# Learning a Binding Surface, One Side Chain at a Time

The target is the NIPSNAP domain-containing protein from Thermobacillus.

Target sequence: MFICFAEYRIAEENRERYLELMARLRPSYPMVYLYEGTDQPGLFVEVWEAGTREEAERLRAMRLAPDSPWNPVNRLASGTVRMWMFHSV

Starting binder sequence: SLKFKYGDIDVEVRYNPEEKTYEIIIPGLNVFLEFASNPKSLRQMLEIFEGQLKYPRYSRMSPERKKEVIEMQKALIEALKLILEDAEANQ

Folding the sequences together gives this model.
């Protein structure tokens, strides 16, 4: 199993807008799991599950593309959203 | 706009000329999605959704919820195929 992992901050003034956007997006992308830092309010983690390396690479490429349906999320995040791939051991 | 049914799921597809995006709307599931209108991006999205059906990995879903999500994804795939045909015809 593979995952794509992204971590970013959402400023407090953007929090409500971010959560509304994620509520609209996530039902159609059931492979995505969203977390907030238990001790770090405003720090968010996306975990995207994939079955193969090739699938993970396609998910990462789509998530980061300039015309991604997820690009509005990137505009709300502090700094550049990056995404790393991991595999189960 | 185009309206169709996938099983019991009512689906609407329309084009937003202001944003230059295609929209998929499933009122019964509170789904509203927008996609860039270029065929390359639409093919990429179709590959992603089709890949999820081939290897569904919804580790925290009950079997019942997983079944519902799979049917929703099938409806989205049918909508994306129609969108892609329209986008390619207008290239």
């Amino acid at each position: 199993m593979f995952i794509c992992f992204a971590e970013y901050r959402i400023a407090e003034e953007n929090r409500e807008r971010y959560l509304e956007l994620m509520a609209r997006l996530r039902p159609s992308y059931p492979m995505v799991y969203l977390y907030e830092g238990t001790d770090q309010p405003g720090l968010f983690v996306e975990v995207w599950e994939a079955g193969t390396r090739e699938e993970a690479e396609r998910l990462r490429a789509m998530r980061l593309a300039p015309d991604s349906p997820w690009n509005p999320v990137n505009r709300l995040a502090s700094g550049t959203v990056r995404m790393w791939m991991f595999h189960s051991v | 706009s185009l309206k169709f049914k996938y099983g019991d799921i009512d689906v609407e597809v329309r084009y937003n000329p202001e944003e230059k995006t295609y929209e998929i709307i499933i009122p019964g599931l509170n789904v509203f999605l927008e996609f860039a209108s270029n065929p390359k991006s639409l093919r990429q999205m179709l590959e992603i959704f089709e890949g999820q059906l081939k290897y569904p990995r919804y580790s925290r879903m009950s079997p019942e919820r997983k079944k519902e999500v799979i049917e929703m994804q099938k409806a989205l795939i049918e909508a994306l195929k129609l969108i892609l045909e329209d986008a390619e015809a207008n290239q």

The structures and the outcomes below are all computed, not measured: plausible predictions from a structural model that nobody has tested.

## Step 1: N30P

The incumbent here is the starting design. Residue 30 of the binder lies in its fourth strand. Does the N30P variant keep less predicted affinity for the target than the incumbent?

Result: Yes, it is predicted to keep less. N30 has no steady contact with the target, while P30 lightly meets the target's A23 and R24, so the contacts don't explain the loss. Proline has no backbone N–H to offer a hydrogen bond, which may suit a strand poorly. The incumbent stays.

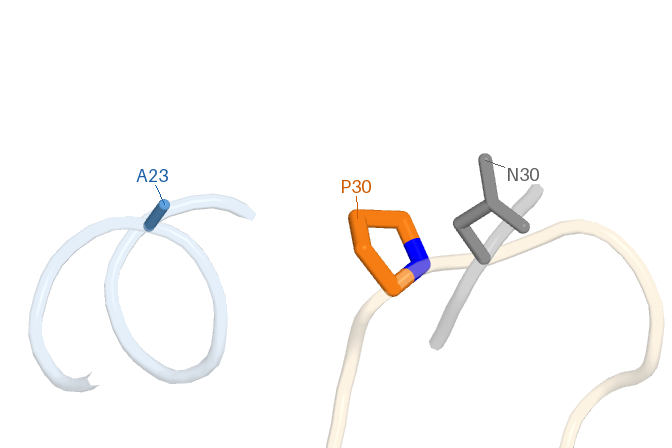
Close-up of N30P, with the old side chain in gray, the new one in orange and the target's A23 in blue. These views use one predicted model apiece and draw its polar contacts as dashes; the description keeps to bonds found in a majority of the models.

## Step 2: I48V

Residue 48 is in the binder's first helix. Is the I48V variant predicted to outperform the incumbent at binding?

Result: Yes, it is predicted to outperform it. I48 rests against the target's L59 and M62, and V48 keeps both contacts. Valine is just as greasy but slightly smaller, so it may simply fit this nonpolar patch better. I48V is carried forward.

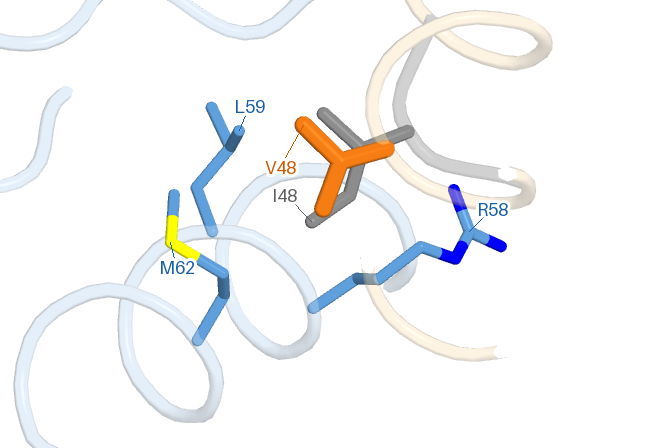
Close-up of I48V beside the target's R58, L59 and M62.

## Step 3: E34R

Residue 34 is in strand 4, and this change turns a negative side chain into a positive one. How should the E34R variant rank against the incumbent in predicted binding?

Result: Far below it. Both E34 and R34 only graze the target's P69, and elsewhere the binder's Q52 even gains a hydrogen bond to the target's E55. The contacts don't account for so large a predicted drop. The reversed charge is the obvious suspect, but no more than that. The incumbent stays.

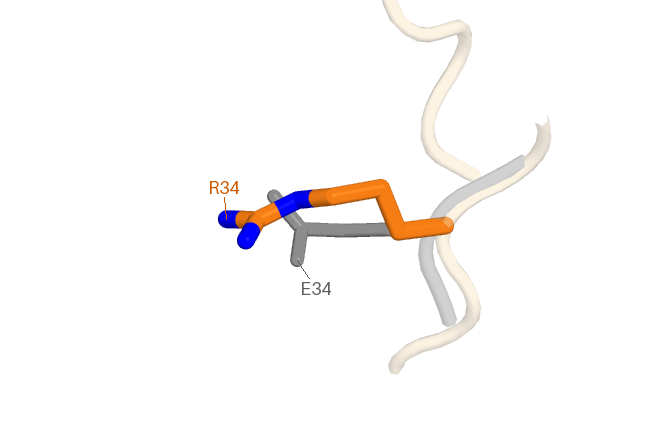
Close-up of E34R, where no target residue is near enough to be drawn.

## Step 4: N38Y

Residue 38 sits in the loop between strand 4 and helix 1. Is the N38Y variant worth synthesizing if the goal is tighter predicted binding?

Result: Probably not; predicted binding looks about the same. N38 hydrogen-bonds to the target's D67, whereas Y38 makes only slight contact with it. Since losing the bond costs nothing visible, it probably contributes little here. The incumbent stays.

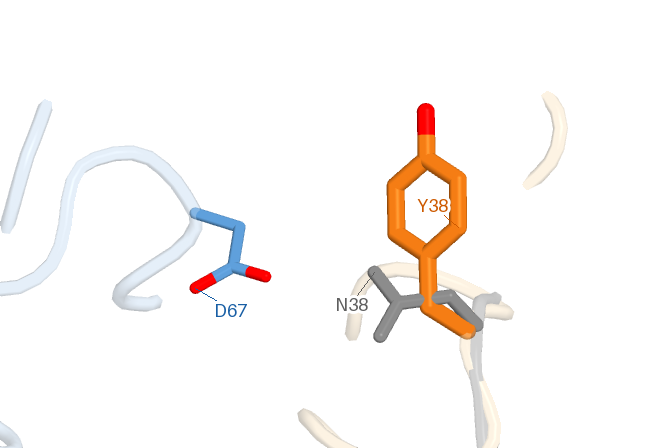
Close-up of N38Y beside the target's D67.

## Step 5: F32W

Residue 32 is in strand 4, at the margin of the interface. Does the F32W variant hold less predicted affinity than the incumbent?

Result: No, it holds about the same. F32 lightly touches the target's R24, and W32 has no steady contact at all. One large aromatic replaces another, and so faint a contact probably had little to lose. The incumbent stays.

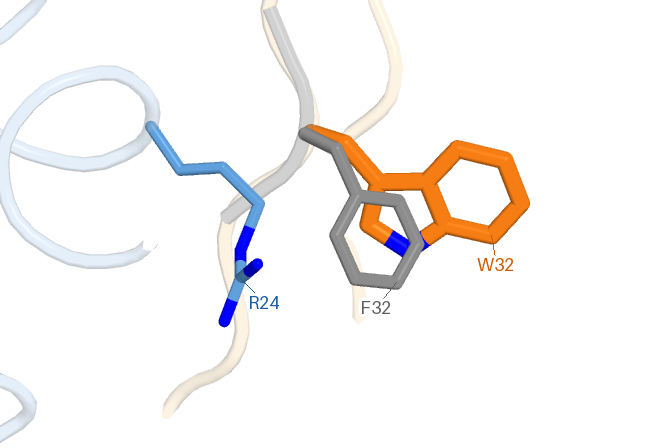
Close-up of F32W beside the target's R24.

## Step 6: F35E

Residue 35, also in strand 4, swaps an aromatic ring for a negative charge. Is the F35E variant predicted to outperform the incumbent?

Result: No, it is predicted to underperform. F35 lies against the target's P69, and E35 finds no steady partner. The whole pose shifts. The binder's L33, A36 and M45 lose their contacts with the target's S28, D67 and Y29. In return, L29 meets P27, Y58 meets M31, and Q52 hydrogen-bonds to the backbone of E49. A charged side chain is likely a poor replacement for a greasy ring beside proline. The incumbent stays.

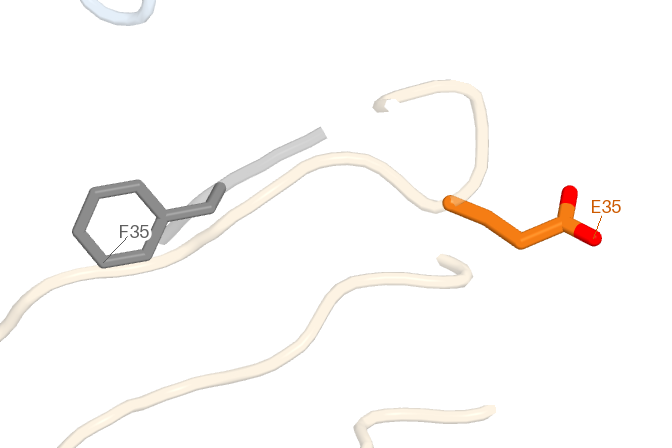
Close-up of F35E, with the old binder laid onto the new pose and no target residue near enough to be drawn.

## Step 7: A36T

Residue 36 is in strand 4, and threonine is both larger and more polar than alanine. Where should the A36T variant rank against the incumbent in predicted binding?

Result: Below it. A36 sits against the target's D67, and T36 does too, but the binder's N38 loses its hydrogen bond to that same residue. N38Y lost that bond without a predicted penalty, so its absence alone is a weak explanation. The extra bulk may be unwelcome in this spot. The incumbent stays.

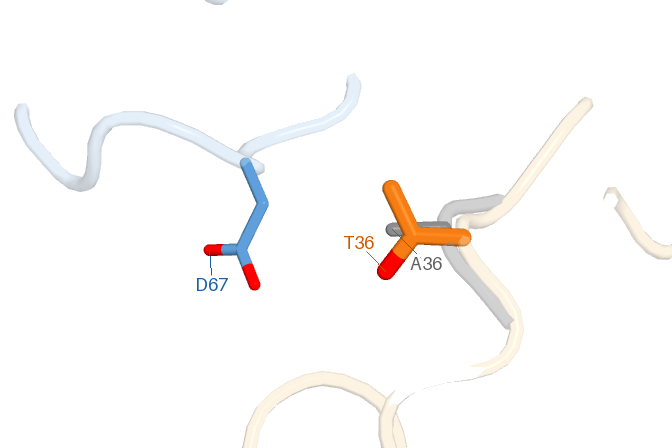
Close-up of A36T beside the target's D67.

## Step 8: Q44A

Residue 44 is in helix 1. Is the Q44A variant worth synthesizing if the goal is tighter predicted binding?

Result: No, it is predicted to bind far worse. Q44 lies along the target's M62, and A44 reaches nothing steadily. Alanine is probably too short to cover the methionine. The incumbent stays.

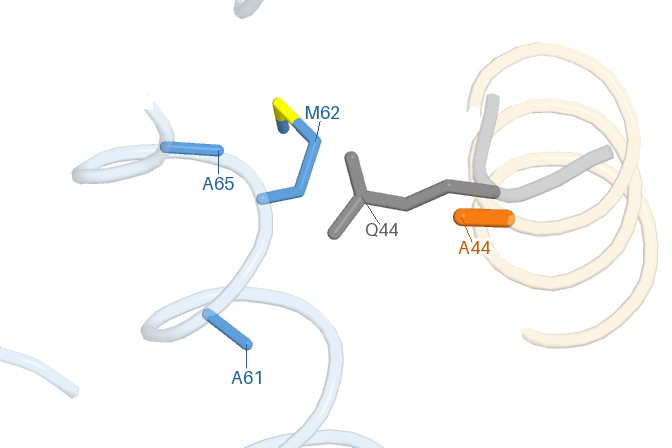
Close-up of Q44A beside the target's A61, M62 and A65.

## Step 9: M45Q

Residue 45, next along helix 1, trades a greasy side chain for a polar one of similar length. Does the M45Q variant retain less predicted affinity than the incumbent?

Result: No, it is predicted to hold far more. M45 touches the target's Y29, M62 and P69. Q45 keeps its contacts with M62 and P69 and now hydrogen-bonds to Y29. The binder's S41 also gains a hydrogen bond to the backbone of D67. Glutamine probably works because it is long enough to cover the nonpolar neighbors and polar enough to bond with the tyrosine. M45Q is carried forward.

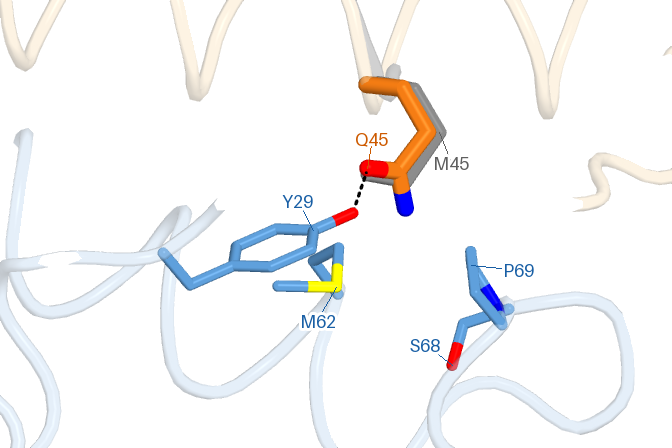
Close-up of M45Q beside the target's Y29, M62, S68 and P69.

## Step 10: N30P, on the new incumbent

The strand 4 change from step 1 returns on a different background. Is N30P predicted to outperform the incumbent this time?

Result: No, it is again predicted to underperform. N30 grazes the target's P27 and P30 presses on it more firmly, but the binder's M72, in helix 2, loses its own contact with P27. The proline may be displacing a better partner, on top of its awkwardness in a strand. The incumbent stays.

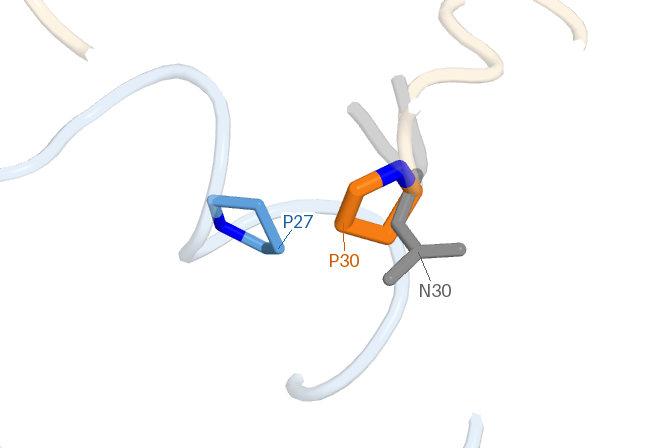
Close-up of N30P on the newer background, beside the target's P27.

## Step 11: P56A

Residue 56 is in helix 1. How should the P56A variant rank against the incumbent in predicted binding?

Result: Above it. P56 has no steady contact with the target, and A56 only brushes M31. The larger differences lie elsewhere: the binder's E47 now meets R58, and both V48 and Q52 meet Y29, while S41 loses its hydrogen bond to the backbone of D67. Alanine generally suits a helix better than proline does, so the gain may come through the helix rather than from residue 56 itself. P56A is carried forward.

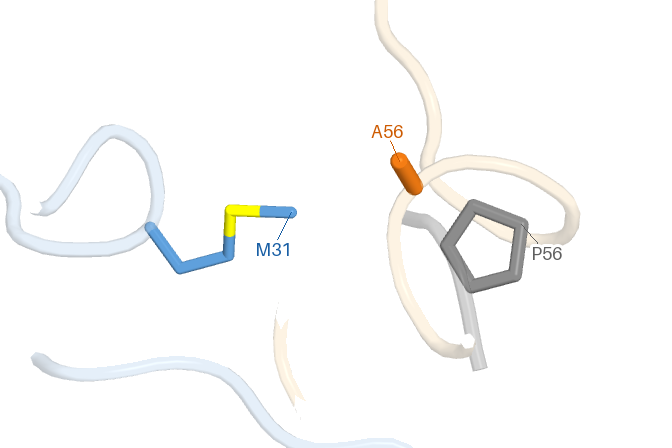
Close-up of P56A beside the target's M31.

## Step 12: Q44L

Helix 1's residue 44 is tested again, now with a greasy side chain. Is the Q44L variant worth synthesizing if the goal is tighter predicted binding?

Result: Probably not; predicted binding looks about the same. Q44 covers the target's M62, and L44 covers M62 along with R58 and A61, while the binder's V48 also reaches R58. The added contacts bring no visible gain. Set beside Q44A, this suggests that reach matters more here than polarity. The incumbent stays.

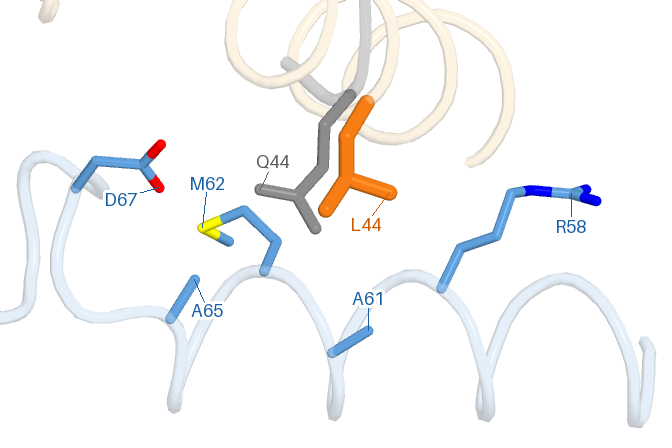
Close-up of Q44L beside the target's R58, A61, M62, A65 and D67.

## Step 13: N30P, a third time

The same strand 4 change now meets the P56A background. Does N30P retain less predicted affinity than the incumbent?

Result: Yes, it is predicted to retain less. N30 lightly touches the target's A23 and P27, and P30 settles more firmly on P27 but lets A23 go. Better contact with P27 evidently doesn't rescue it, which again fits proline being a poor guest in a strand. The incumbent stays.

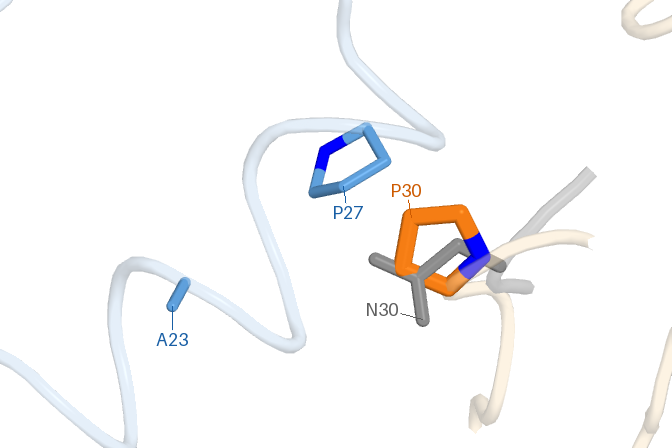
Close-up of N30P on the latest background, beside the target's A23 and P27.

## Step 14: Q45T

Residue 45 in helix 1 stays polar but becomes shorter. Is the Q45T variant predicted to outperform the incumbent?

Result: No, it is predicted to underperform. Q45 hydrogen-bonds to the target's Y29 and rests on M62 and P69, whereas T45 only skims all three. The binder's K54 loses its salt bridge with E55, while S41 gains contact with D67 and a hydrogen bond to its backbone. Threonine is probably too short to do glutamine's job. The incumbent stays.

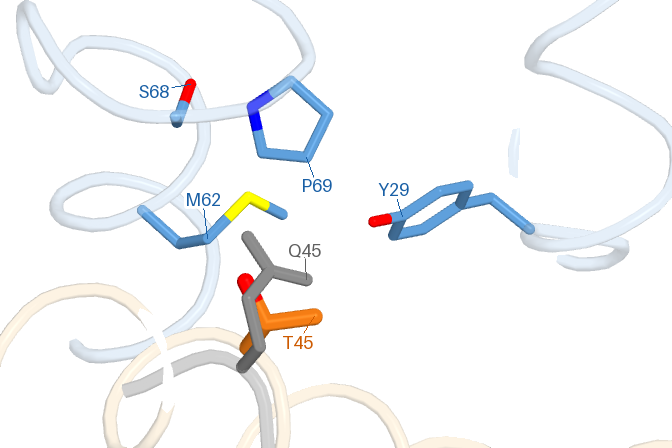
Close-up of Q45T beside the target's Y29, M62, S68 and P69.

## Step 15: F32Y

Residue 32 in strand 4 gains a hydroxyl group. Where should the F32Y variant rank against the incumbent in predicted binding?

Result: About level with it. F32 and Y32 both touch the target's R24 only lightly. The binder's S41 gains a hydrogen bond to the backbone of D67, and K54 loses its salt bridge with E55. The ring remains and its contact stays faint, so little change is unsurprising. The incumbent stays.

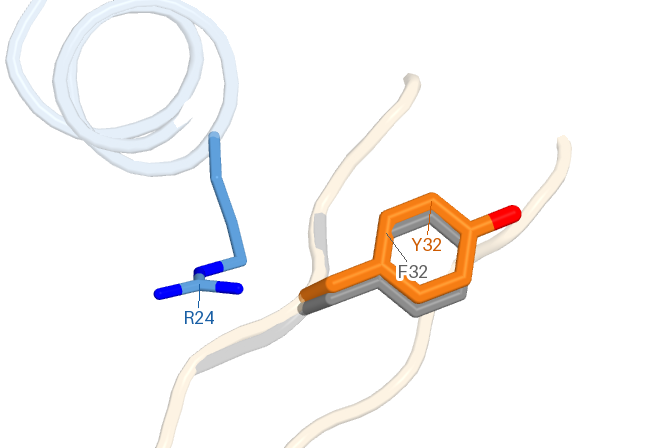
Close-up of F32Y beside the target's R24.

## Step 16: L29N

Residue 29 is in the loop leading into strand 4. Is the L29N variant worth synthesizing if the goal is tighter predicted binding?

Result: Probably not; predicted binding looks about the same. L29 and N29 both make only passing contact with the target's P27. Nearby, the binder's F32 settles on R24 and S41 hydrogen-bonds to the backbone of D67, with no visible benefit. A side chain this loosely engaged probably has little say, greasy or polar. The incumbent stays.

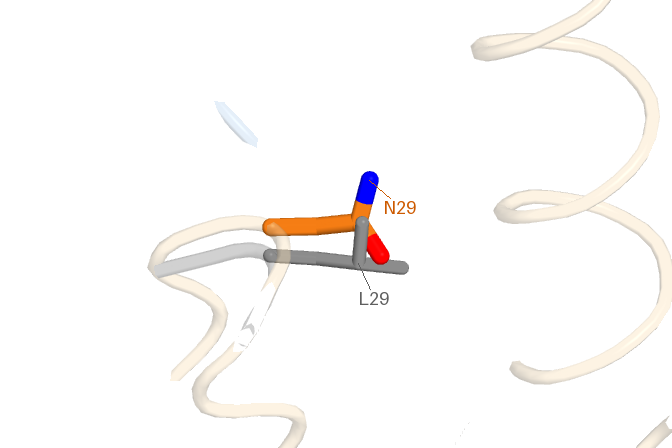
Close-up of L29N, where no target residue is near enough to be drawn.

## Step 17: V31K

Residue 31 in strand 4 goes from small and greasy to long and positive. Does the V31K variant retain less predicted affinity than the incumbent?

Result: Yes, it is predicted to retain less. V31 lightly touches the target's S28, and K31 hydrogen-bonds to it. Meanwhile the binder's Q73 gives up its hydrogen bond to the backbone of S28 for contact with P30, and M72 loses P30. The long, charged lysine may disturb these helix 2 neighbors by more than its new bond repays. The incumbent stays.

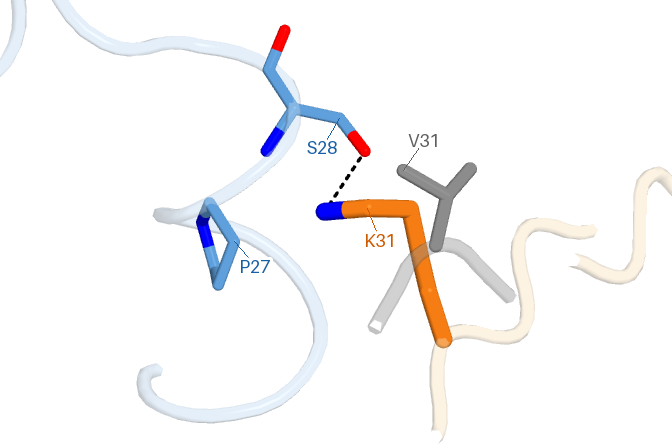
Close-up of V31K beside the target's P27 and S28.

## The final design

The best design is the one from step 11, carrying I48V, M45Q and P56A. It is predicted to bind far better than the starting design.

Final binder sequence: SLKFKYGDIDVEVRYNPEEKTYEIIIPGLNVFLEFASNPKSLRQQLEVFEGQLKYARYSRMSPERKKEVIEMQKALIEALKLILEDAEANQ

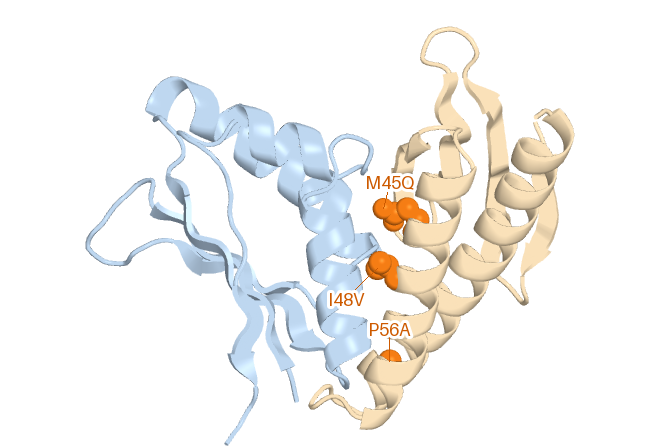
The whole final complex, with the target in pale blue, the binder in pale orange and the side chains that differ from the start as orange spheres.

## What this target wants from a binder

The predictions favor a first helix whose side chains are well matched in size to the target's Y29, L59, M62 and P69. Position 45 shows the clearest preference: glutamine, long and polar, ranks above both methionine and threonine. Position 44 needs length, since glutamine and leucine rank alike and alanine falls far behind. Position 48 favors valine over isoleucine, and position 56 favors alanine over proline, perhaps for the helix's sake.

In strand 4, the predictions favor an aromatic at 35 against P69 and a small residue at 36 beside D67. They disfavor proline at 30, on every background tried, along with lysine at 31 and arginine at 34, though the contacts leave the arginine result unexplained. Positions 29, 32 and 38 look tolerant of the changes tried, which makes them reasonable places to adjust other properties.

Other contacts in the final model were never tested by changing them. The binder's L33, V69, M72 and L76 lie against the target's P27, S28, Y29 and P30, and its K54 and R60 form salt bridges with E55 and E49. Keeping them is the cautious choice, but their importance is still a guess.